The target was pyridoxamine 5'-phosphate oxidase-related FMN-binding protein from Caulobacteraceae.

Target sequence: MGRMETKTETAGSRVLRVLSENRVMAVATLRADGWPQATMVGYIHDGLVLYFAIGRGSQKLANMARDPRISVAIGHHEPVEAGPRGLSLAATVSEVTDPGAVLRLNDLIQERYPEQAVFTPQGGSVAVMKALPVVFSLIDPASGQDRPLLLRVDRSGALKPEAVPA

Starting minibinder: GNLTKKEAEKIIKEFKKFIKEQGIDPEEVKDSIEFVEERVENGKKYTKKQLEEAFYHIYLTFAD

Here is the predicted structure of the unmutated complex.
């Protein structure tokens, strides 16, 4: 019965809830000329890790190959009575090349989104990308926050609060 | 409500046309579309919203 108590929901739980409530993220990458490119990309999460597919001929893949650092924004404008409103994060990306890992991700997609197509097998027209977050910024004014909560991912994969830079 | 098989096939055909109009190579999206086609052929029921959402995610994969 204590599930409604705010003190029992960790910051990590709130981050995971935002990830689970959304299916599309804005991804920013850096072009060779230094201008950012921002595009909408579908994703699926496994814990704090994000997976997404992009076409092999895409500008964003070329950008990621040059500089694997990305920025992500997730969330929407609509009210969510019980949960956080938005999330941003910094991550590094790499391609998932193991065919067994792609098959396991396809199983996860079918379990969670049974109407959706799967990632293509290795060697197809898409690159399956893995984003490993390093820091999250959680925007949750409904919890009484007057500024974003910064959470760094530590060596163990746990979220730790981080002081806001001056 | 669920689409009939014929209604779902019409929407799939319209999506293929949309993909070509966007300048996306149909061969790149082929496997993803065939996955949906096979499920419809095997009797899976989609609502219009479900099918449109599946196609939106396919489109986002190849839109740049």
């Amino acid at each position: 019965m204590g599930r409604m108590e705010t003190k029992t929901e960790t910051a990590g739980s709130r981050v995971l809830r935002v990830l689970s409530e959304n299916r599309v993220m804005a991804v920013a990458t850096l072009r060779a000329d230094g201008w950012p490119q921002a595009t909408m990309v579908g994703y699926i999460h496994d814990g704090l890790v994000l997976y997404f597919a992009i076409g092999r001929g895409s500008q964003k893949l070329a950008n990621m190959a040059r500089d694997p650092r990305i920025s992500v924004a997730i969330g929407h404008h609509e009210p969510v009575e019980a949960g956080p409103r938005g999330l941003s994060l910094a991550a590094t990306v790499s391609e998932v090349t193991d065919p067994g890992a792609v098959l396991r991700l396809n199983d996860l997609i079918q379990e969670r989104y049974p109407e959706q197509a799967v990632f293509t097998p290795q060697g197809g027209s898409v690159a399956v990308m893995k984003a490993l977050p390093v820091v999250f910024s959680l925007i949750d004014p409904a919890s009484g926050q007057d500024r974003p909560l910064l959470l760094r991912v530590d060596r163990s994969g746990a979220l730790k609060p981080e002081a806001v830079p001056a | 409500g669920n689409l009939t098989k014929k209604e779902a096939e019409k929407i799939i055909k319209e999506f293929k046309k949309f993909i070509k109009e966007q300048g996306i190579d149909p061969e790149e999206v082929k496997d993803s579309i065939e996955f949906v086609e096979e499920r419809v052929e095997n009797g899976k029921k989609y609502t219009k919203k479900q099918l449109e959402e599946a196609f939106y995610h396919i489109y986002l994969t190849f839109a740049d």

All structures, and all judgments of whether binding rose, fell or held steady, were computed rather than measured.

The first variant paired D31→E with E53→F, and the predicted consequence for binding was a loss. In binder helix 3, E53 had formed a salt bridge with target R23, despite lying near the like-charged target E115. Phenylalanine replaced that charge pairing with packing against target R23 and V24, possibly a poor trade. E31, in helix 2, only grazed the target. The starting design remained the current lead.

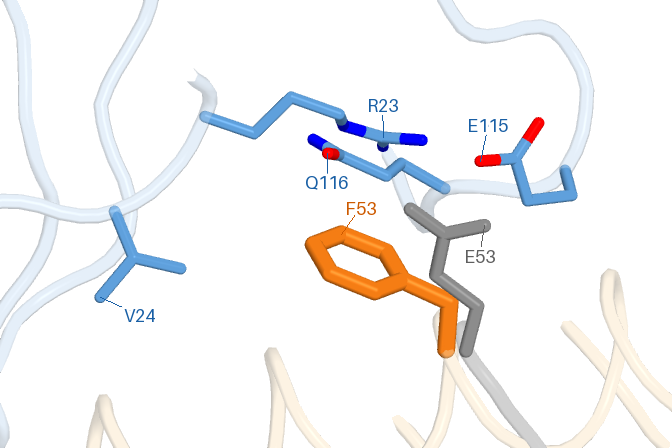
E53→F beside target R23, V24 and E115, with the old side chain gray, the new one orange and target residues blue. Throughout, dashed lines are the polar contacts of just the one model drawn; the text follows the consensus of the predictions, so the two can differ.

Applied to this binder, R39→H and D64→Y were predicted to be detrimental. From helix 2, R39 had hydrogen-bonded to target Q110 and the P114 backbone; histidine found no lasting partner. The binder's terminal D64 had hydrogen-bonded to target Q37, Q59 and K60 and formed a salt bridge with that lysine. Tyrosine merely rested against target T39, so two polar attachments disappeared together.

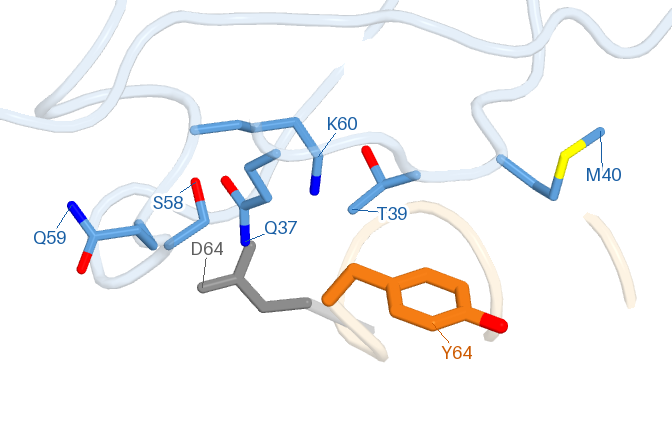
D64→Y among target Q37, T39, Q59 and K60.

Modelling placed H57→W, A63→Y and D64→E below the current lead. In helix 3, H57 had lain against target R23 and Q116; tryptophan left the arginine and reached target G42, Y43 and I109. Binder Y63 kept its backbone hydrogen bond to target K60. E64 retained the charge but lost aspartate's network, suggesting that side-chain length mattered there.

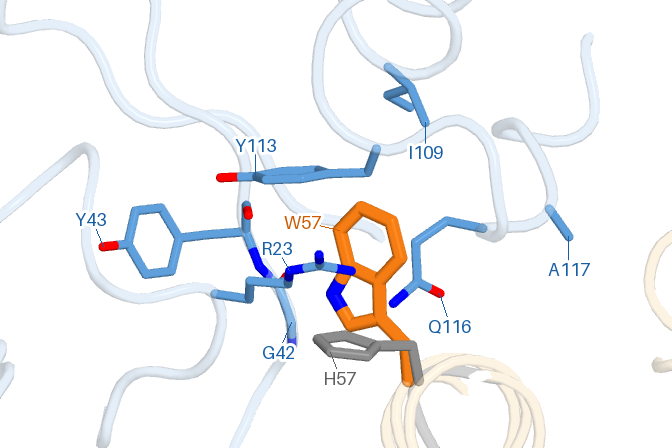
H57→W among target R23, G42, Y43, I109 and Q116.

For L60→F with F62→L, the computed result was a large loss. These helix 3 residues had occupied neighbouring patches, L60 against target V24 and M40, and F62 against target G55, S125 and V126. The variant could not be placed reliably on the target. Both mutations preserved hydrophobicity, so shape probably mattered at one or both sites.

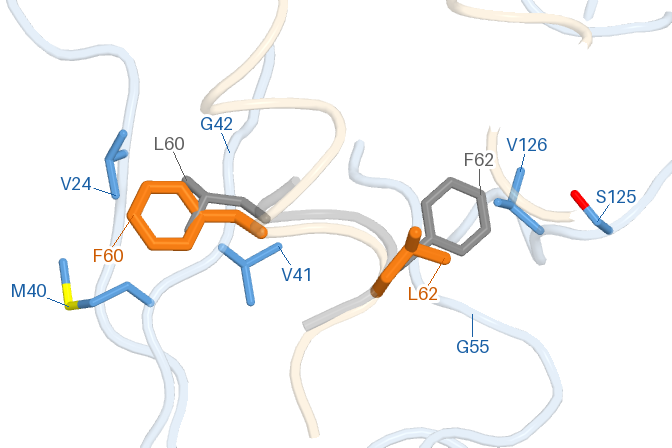
L60→F and F62→L with target V24, M40, G55 and V126.

Together, E28→N, H57→Y and D64→Q were predicted to be strongly detrimental. N28, in helix 2, preserved the contacts with target S125, and binder Y57 added a hydrogen bond to target R23. The longer, uncharged Q64 only brushed the target site that aspartate had gripped, the most visible cost among the three mutations.

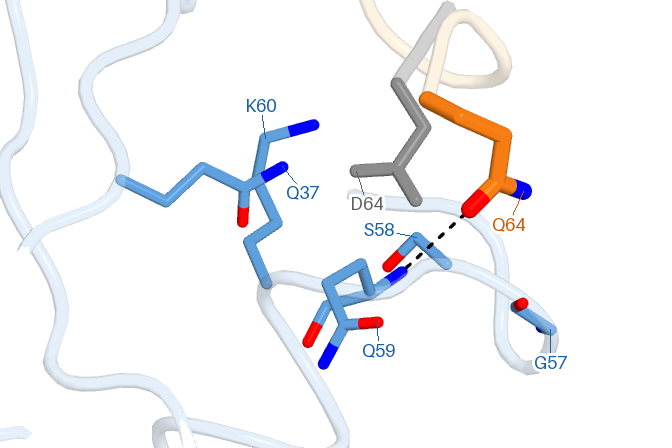
D64→Q near target Q37, S58, Q59 and K60.

The prediction put E53→D with L60→R far below the current lead. No dependable binding arrangement emerged. Shortening binder residue 53 may have broken its salt bridge to target R23, while arginine would have brought a charge to the nonpolar patch at target V24 and M40, where shedding its surrounding water would be costly.

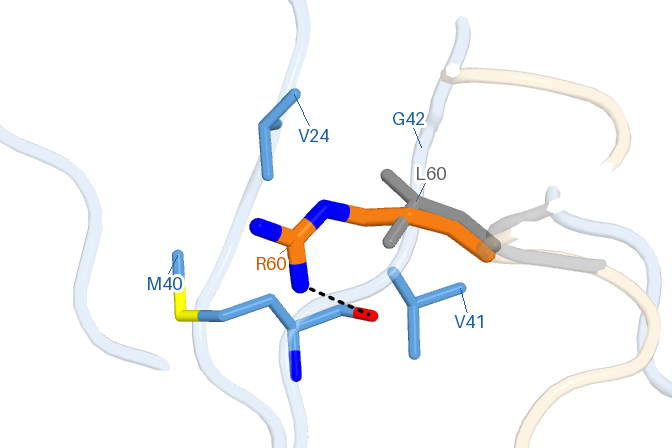
L60→R beside target V24, M40 and V41.

Combining E28→I, F35→L and D64→E brought a large predicted loss. Binder I28 still met target S125. In helix 2, F35 had covered target Q110, A117 and V118, whereas leucine scarcely reached the valine. Glutamate again failed to reproduce the terminal aspartate's bonds, leaving two parts of the interface thinner.

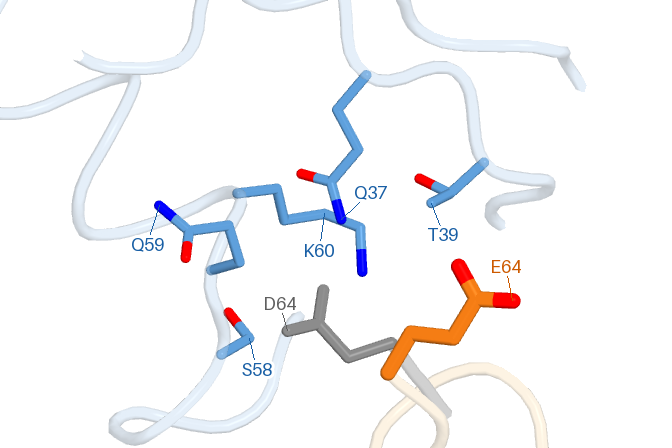
D64→E near target Q37, S58, Q59 and K60.

Introduced together, S32→Y, A63→E and D64→S were predicted to be neutral, and were not kept. In helix 2, S32 had hardly reached target A117; tyrosine packed against target A117, F119, P121 and V126 and bonded to the F119 backbone. Binder E63 and S64 held on through backbone hydrogen bonds. The added packing may have offset the missing terminal salt bridge.

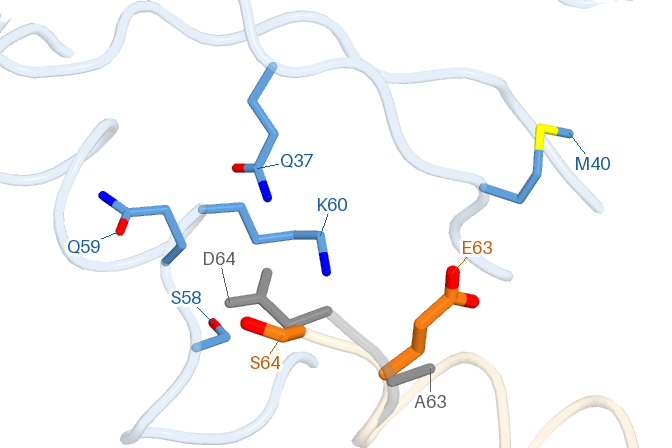
D64→S and A63→E with target Q37, Q59 and K60.

Computation ranked F35→Q with R39→V below the current lead. Binder Q35 stayed against target A117 and V118 and gained a hydrogen bond to the latter's backbone. Valine, short and nonpolar, could not replace arginine's bonds to target Q110 and P114. Binder D64 also lost some of its contacts.

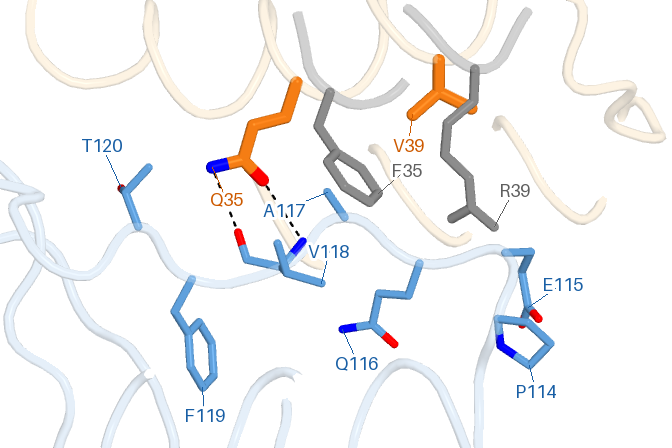
F35→Q and R39→V along target P114, A117 and V118.

F35→D with D64→H made no appreciable difference to predicted binding, and the current lead stood. Binder H64 gave up the terminal network to lean on target T39. Meanwhile, binder D35, R39 and Y46 gained hydrogen bonds to the target backbone at V118, Q116 and E115 respectively, and binder D31 bonded to target T120, perhaps compensating.

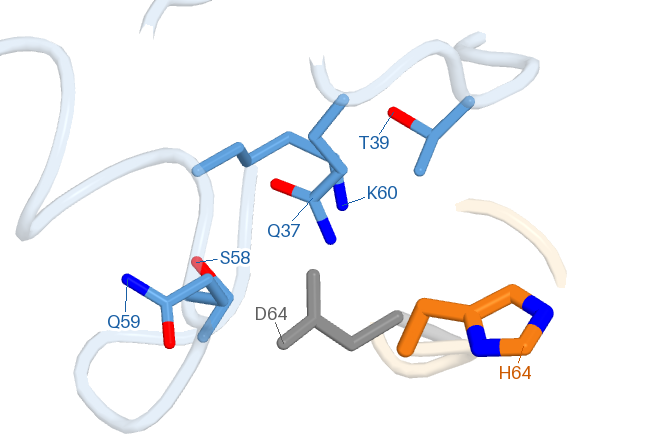
D64→H among target Q37, T39 and K60.

F35→V, K44→Y and D64→L were predicted to harm binding severely. In the binder loop between helices 2 and 3, Y44 settled against target E115, where lysine had only skimmed target P114. But binder V35 retained packing only with target A117, and L64, lacking a polar side chain, kept just a backbone bond to target K60.

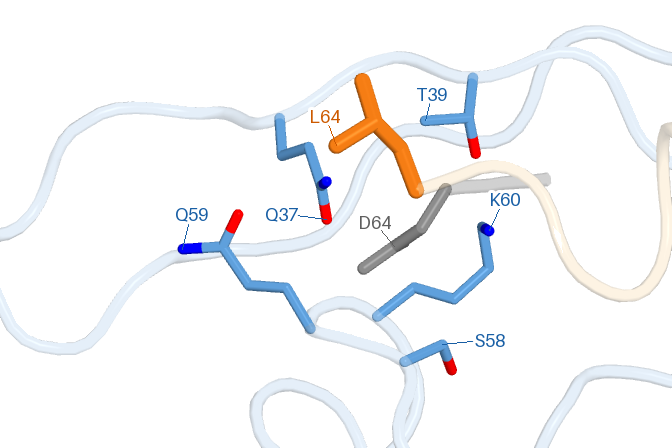
D64→L near target Q37, Q59 and K60.

Modelling placed E53→D with A63→W below the current lead. Tryptophan in the binder's tail added packing against target T39, but D53 had no persistent contact, and binder F62 slipped off target S125. Aspartate was apparently too short to reach target R23, despite carrying the same charge as glutamate.

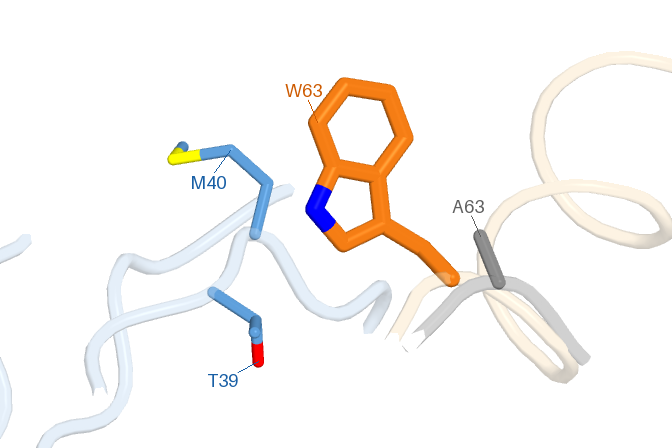
A63→W beside target T39 and M40.

The expected consequence of E53→W with A54→M was a loss of binding. Tryptophan, like phenylalanine earlier, exchanged the salt bridge for packing against target R23 and V24. Its helix 3 neighbour M54 reached target E115 more fully than alanine had. Binder R39 also lost both hydrogen bonds, so the added bulk may have shifted the binder's seating.

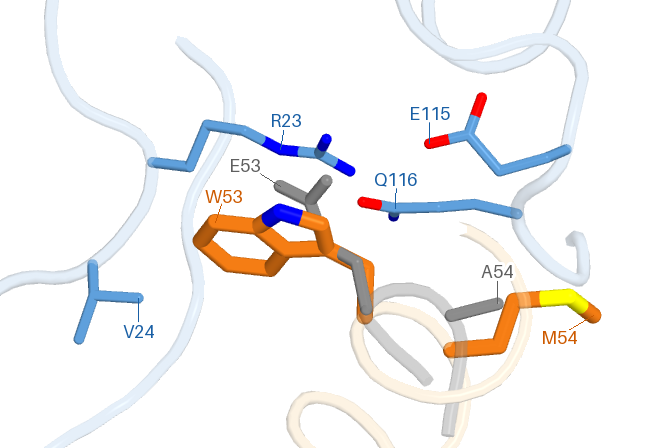
E53→W and A54→M with target R23, V24 and E115.

Applied to the current lead, E28→A and F35→S were predicted to be neutral, leaving it in place. Binder A28 kept the hydrogen bond to target S125, which used the binder's backbone. S35 surrendered most of the aromatic packing, while binder R39 and Y46 gained bonds to the target backbone. The large ring at position 35 thus appeared dispensable.

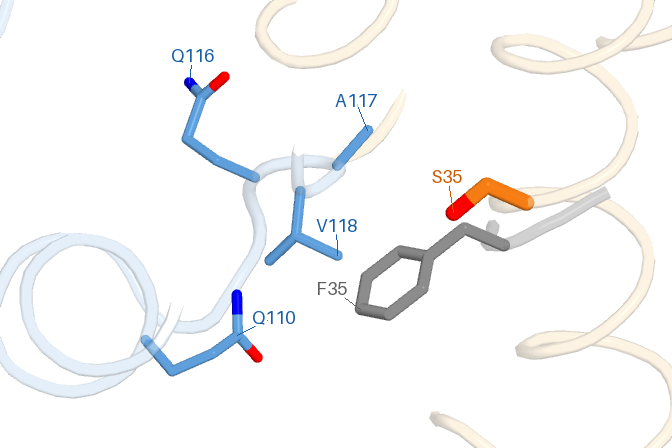
F35→S near target Q110, A117 and V118.

The calculation put S32→N with D64→G below the current lead. Binder N32, like serine, made only glancing contact with target A117. Glycine formed backbone bonds to target Q37, Q59 and K60 but could offer no salt bridge, and this time position 32 supplied no extra packing.

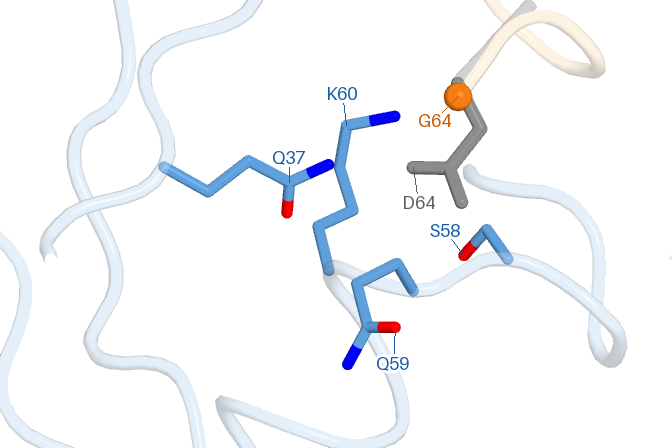
D64→G among target Q37, Q59 and K60.

D31→E with F35→M left predicted binding essentially unchanged, and neither was adopted. Binder E31 now hydrogen-bonded to target T120. Flexible, nonpolar methionine preserved packing against target A117 and V118 but not Q110, further evidence that this position did not require a ring.

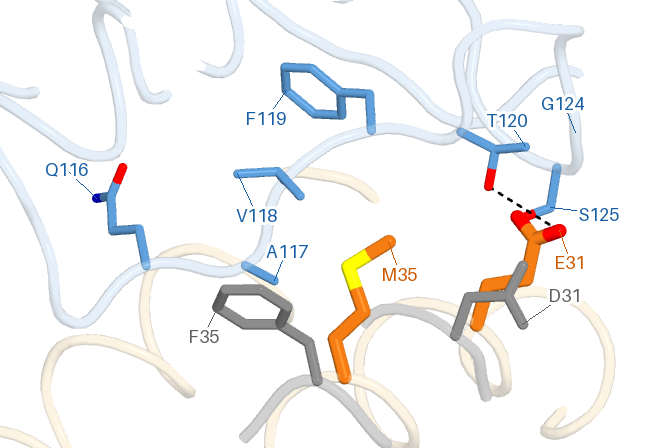
F35→M and D31→E along target A117, V118 and T120.

R39→K and K44→F were predicted to benefit binding. Binder K39 kept arginine's hydrogen bonds to target Q110 and the P114 backbone. In the loop, F44 turned a marginal contact into packing against target P114 and E115, and binder Y46 gained a bond to the E115 backbone. Aromatic rings sit well against proline, a plausible explanation, although neither mutation was tested alone. This variant became the current lead.

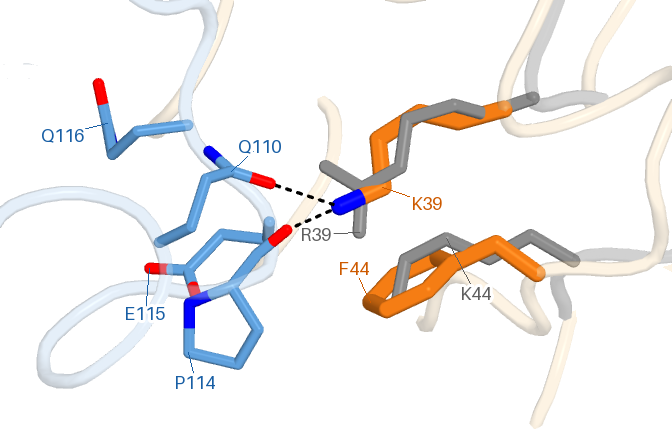
R39→K and K44→F with target Q110, P114 and E115.

Modelling ranked E28→A, F35→S and V36→L above that new lead, and all three were carried forward. In helix 2, leucine packed against target A117, which valine had scarcely reached. Binder S35 met the same alanine and bonded to the target V118 backbone, A28 kept its bond to target S125, and D31 gained one to target T120. The earlier neutral result for E28→A with F35→S pointed toward L36, but the background had since changed, so the credit remained uncertain.

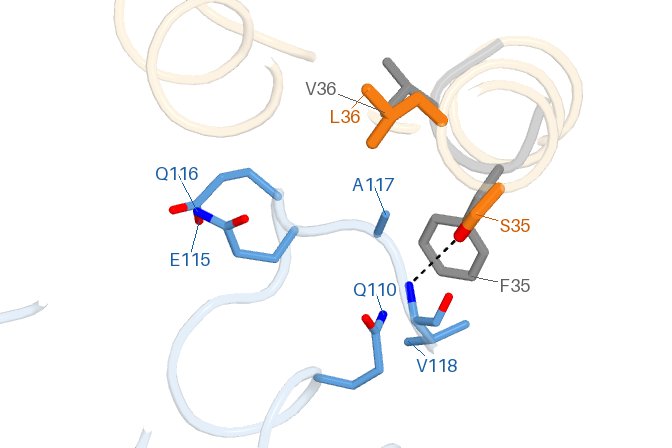
F35→S and V36→L beside target A117 and V118.

For E9→N with H57→I, the computed consequence was no real difference, and neither was retained. Binder position 9, in helix 1, made no stable target contact either way. Isoleucine kept histidine's packing against target Q116 and exchanged target R23 for G42, apparently an even trade.

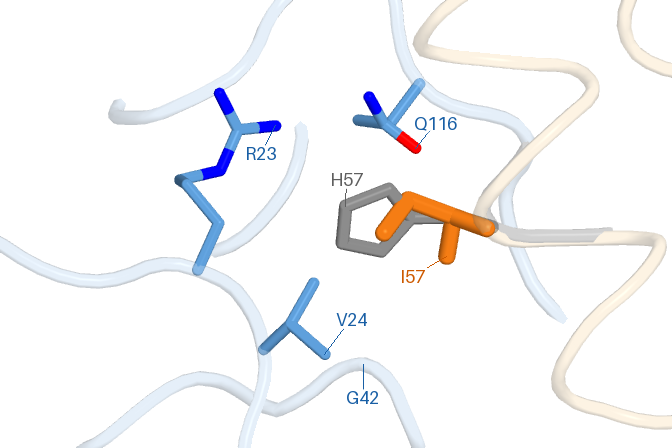
H57→I among target R23, G42 and Q116.

The best design overall carried E28→A, F35→S, V36→L, R39→K and K44→F. It was predicted to bind far better than the starting design, with a confidently modelled interface.

Final sequence: GNLTKKEAEKIIKEFKKFIKEQGIDPEAVKDSIESLEEKVENGFKYTKKQLEEAFYHIYLTFAD

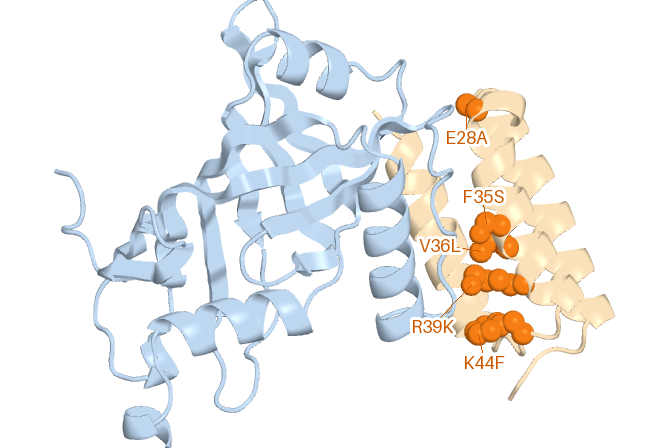
The final complex, with the target pale blue, the binder pale orange and the mutated side chains as orange spheres.

The predictions favored a binder that followed the target's P114–T120 stretch closely. That meant a long, positively charged hydrogen-bond donor at binder position 39, aromatic residues at 44 and 46 against target P114 and E115, and aliphatic side chains at 36 and 58 against target A117. A small polar residue sufficed at 35, and alanine at 28. In helix 3, they favored keeping hydrophobic L60 and F62, T61 with its backbone bond to target G55, and glutamate at 53 within reach of target R23; position 57 accepted histidine or isoleucine. At the binder's terminus, aspartate best matched the polar site around target Q37, Q59 and K60, and replacements broke even only alongside new contacts elsewhere.

Since mutations came in groups, individual blame remained an inference. With that caution, the predictions disfavored reshaping the binder's 60/62 pair, placing a charge at 60, shortening residue 53 or making it aromatic, removing the long donor at 39, and giving up D64 without compensation.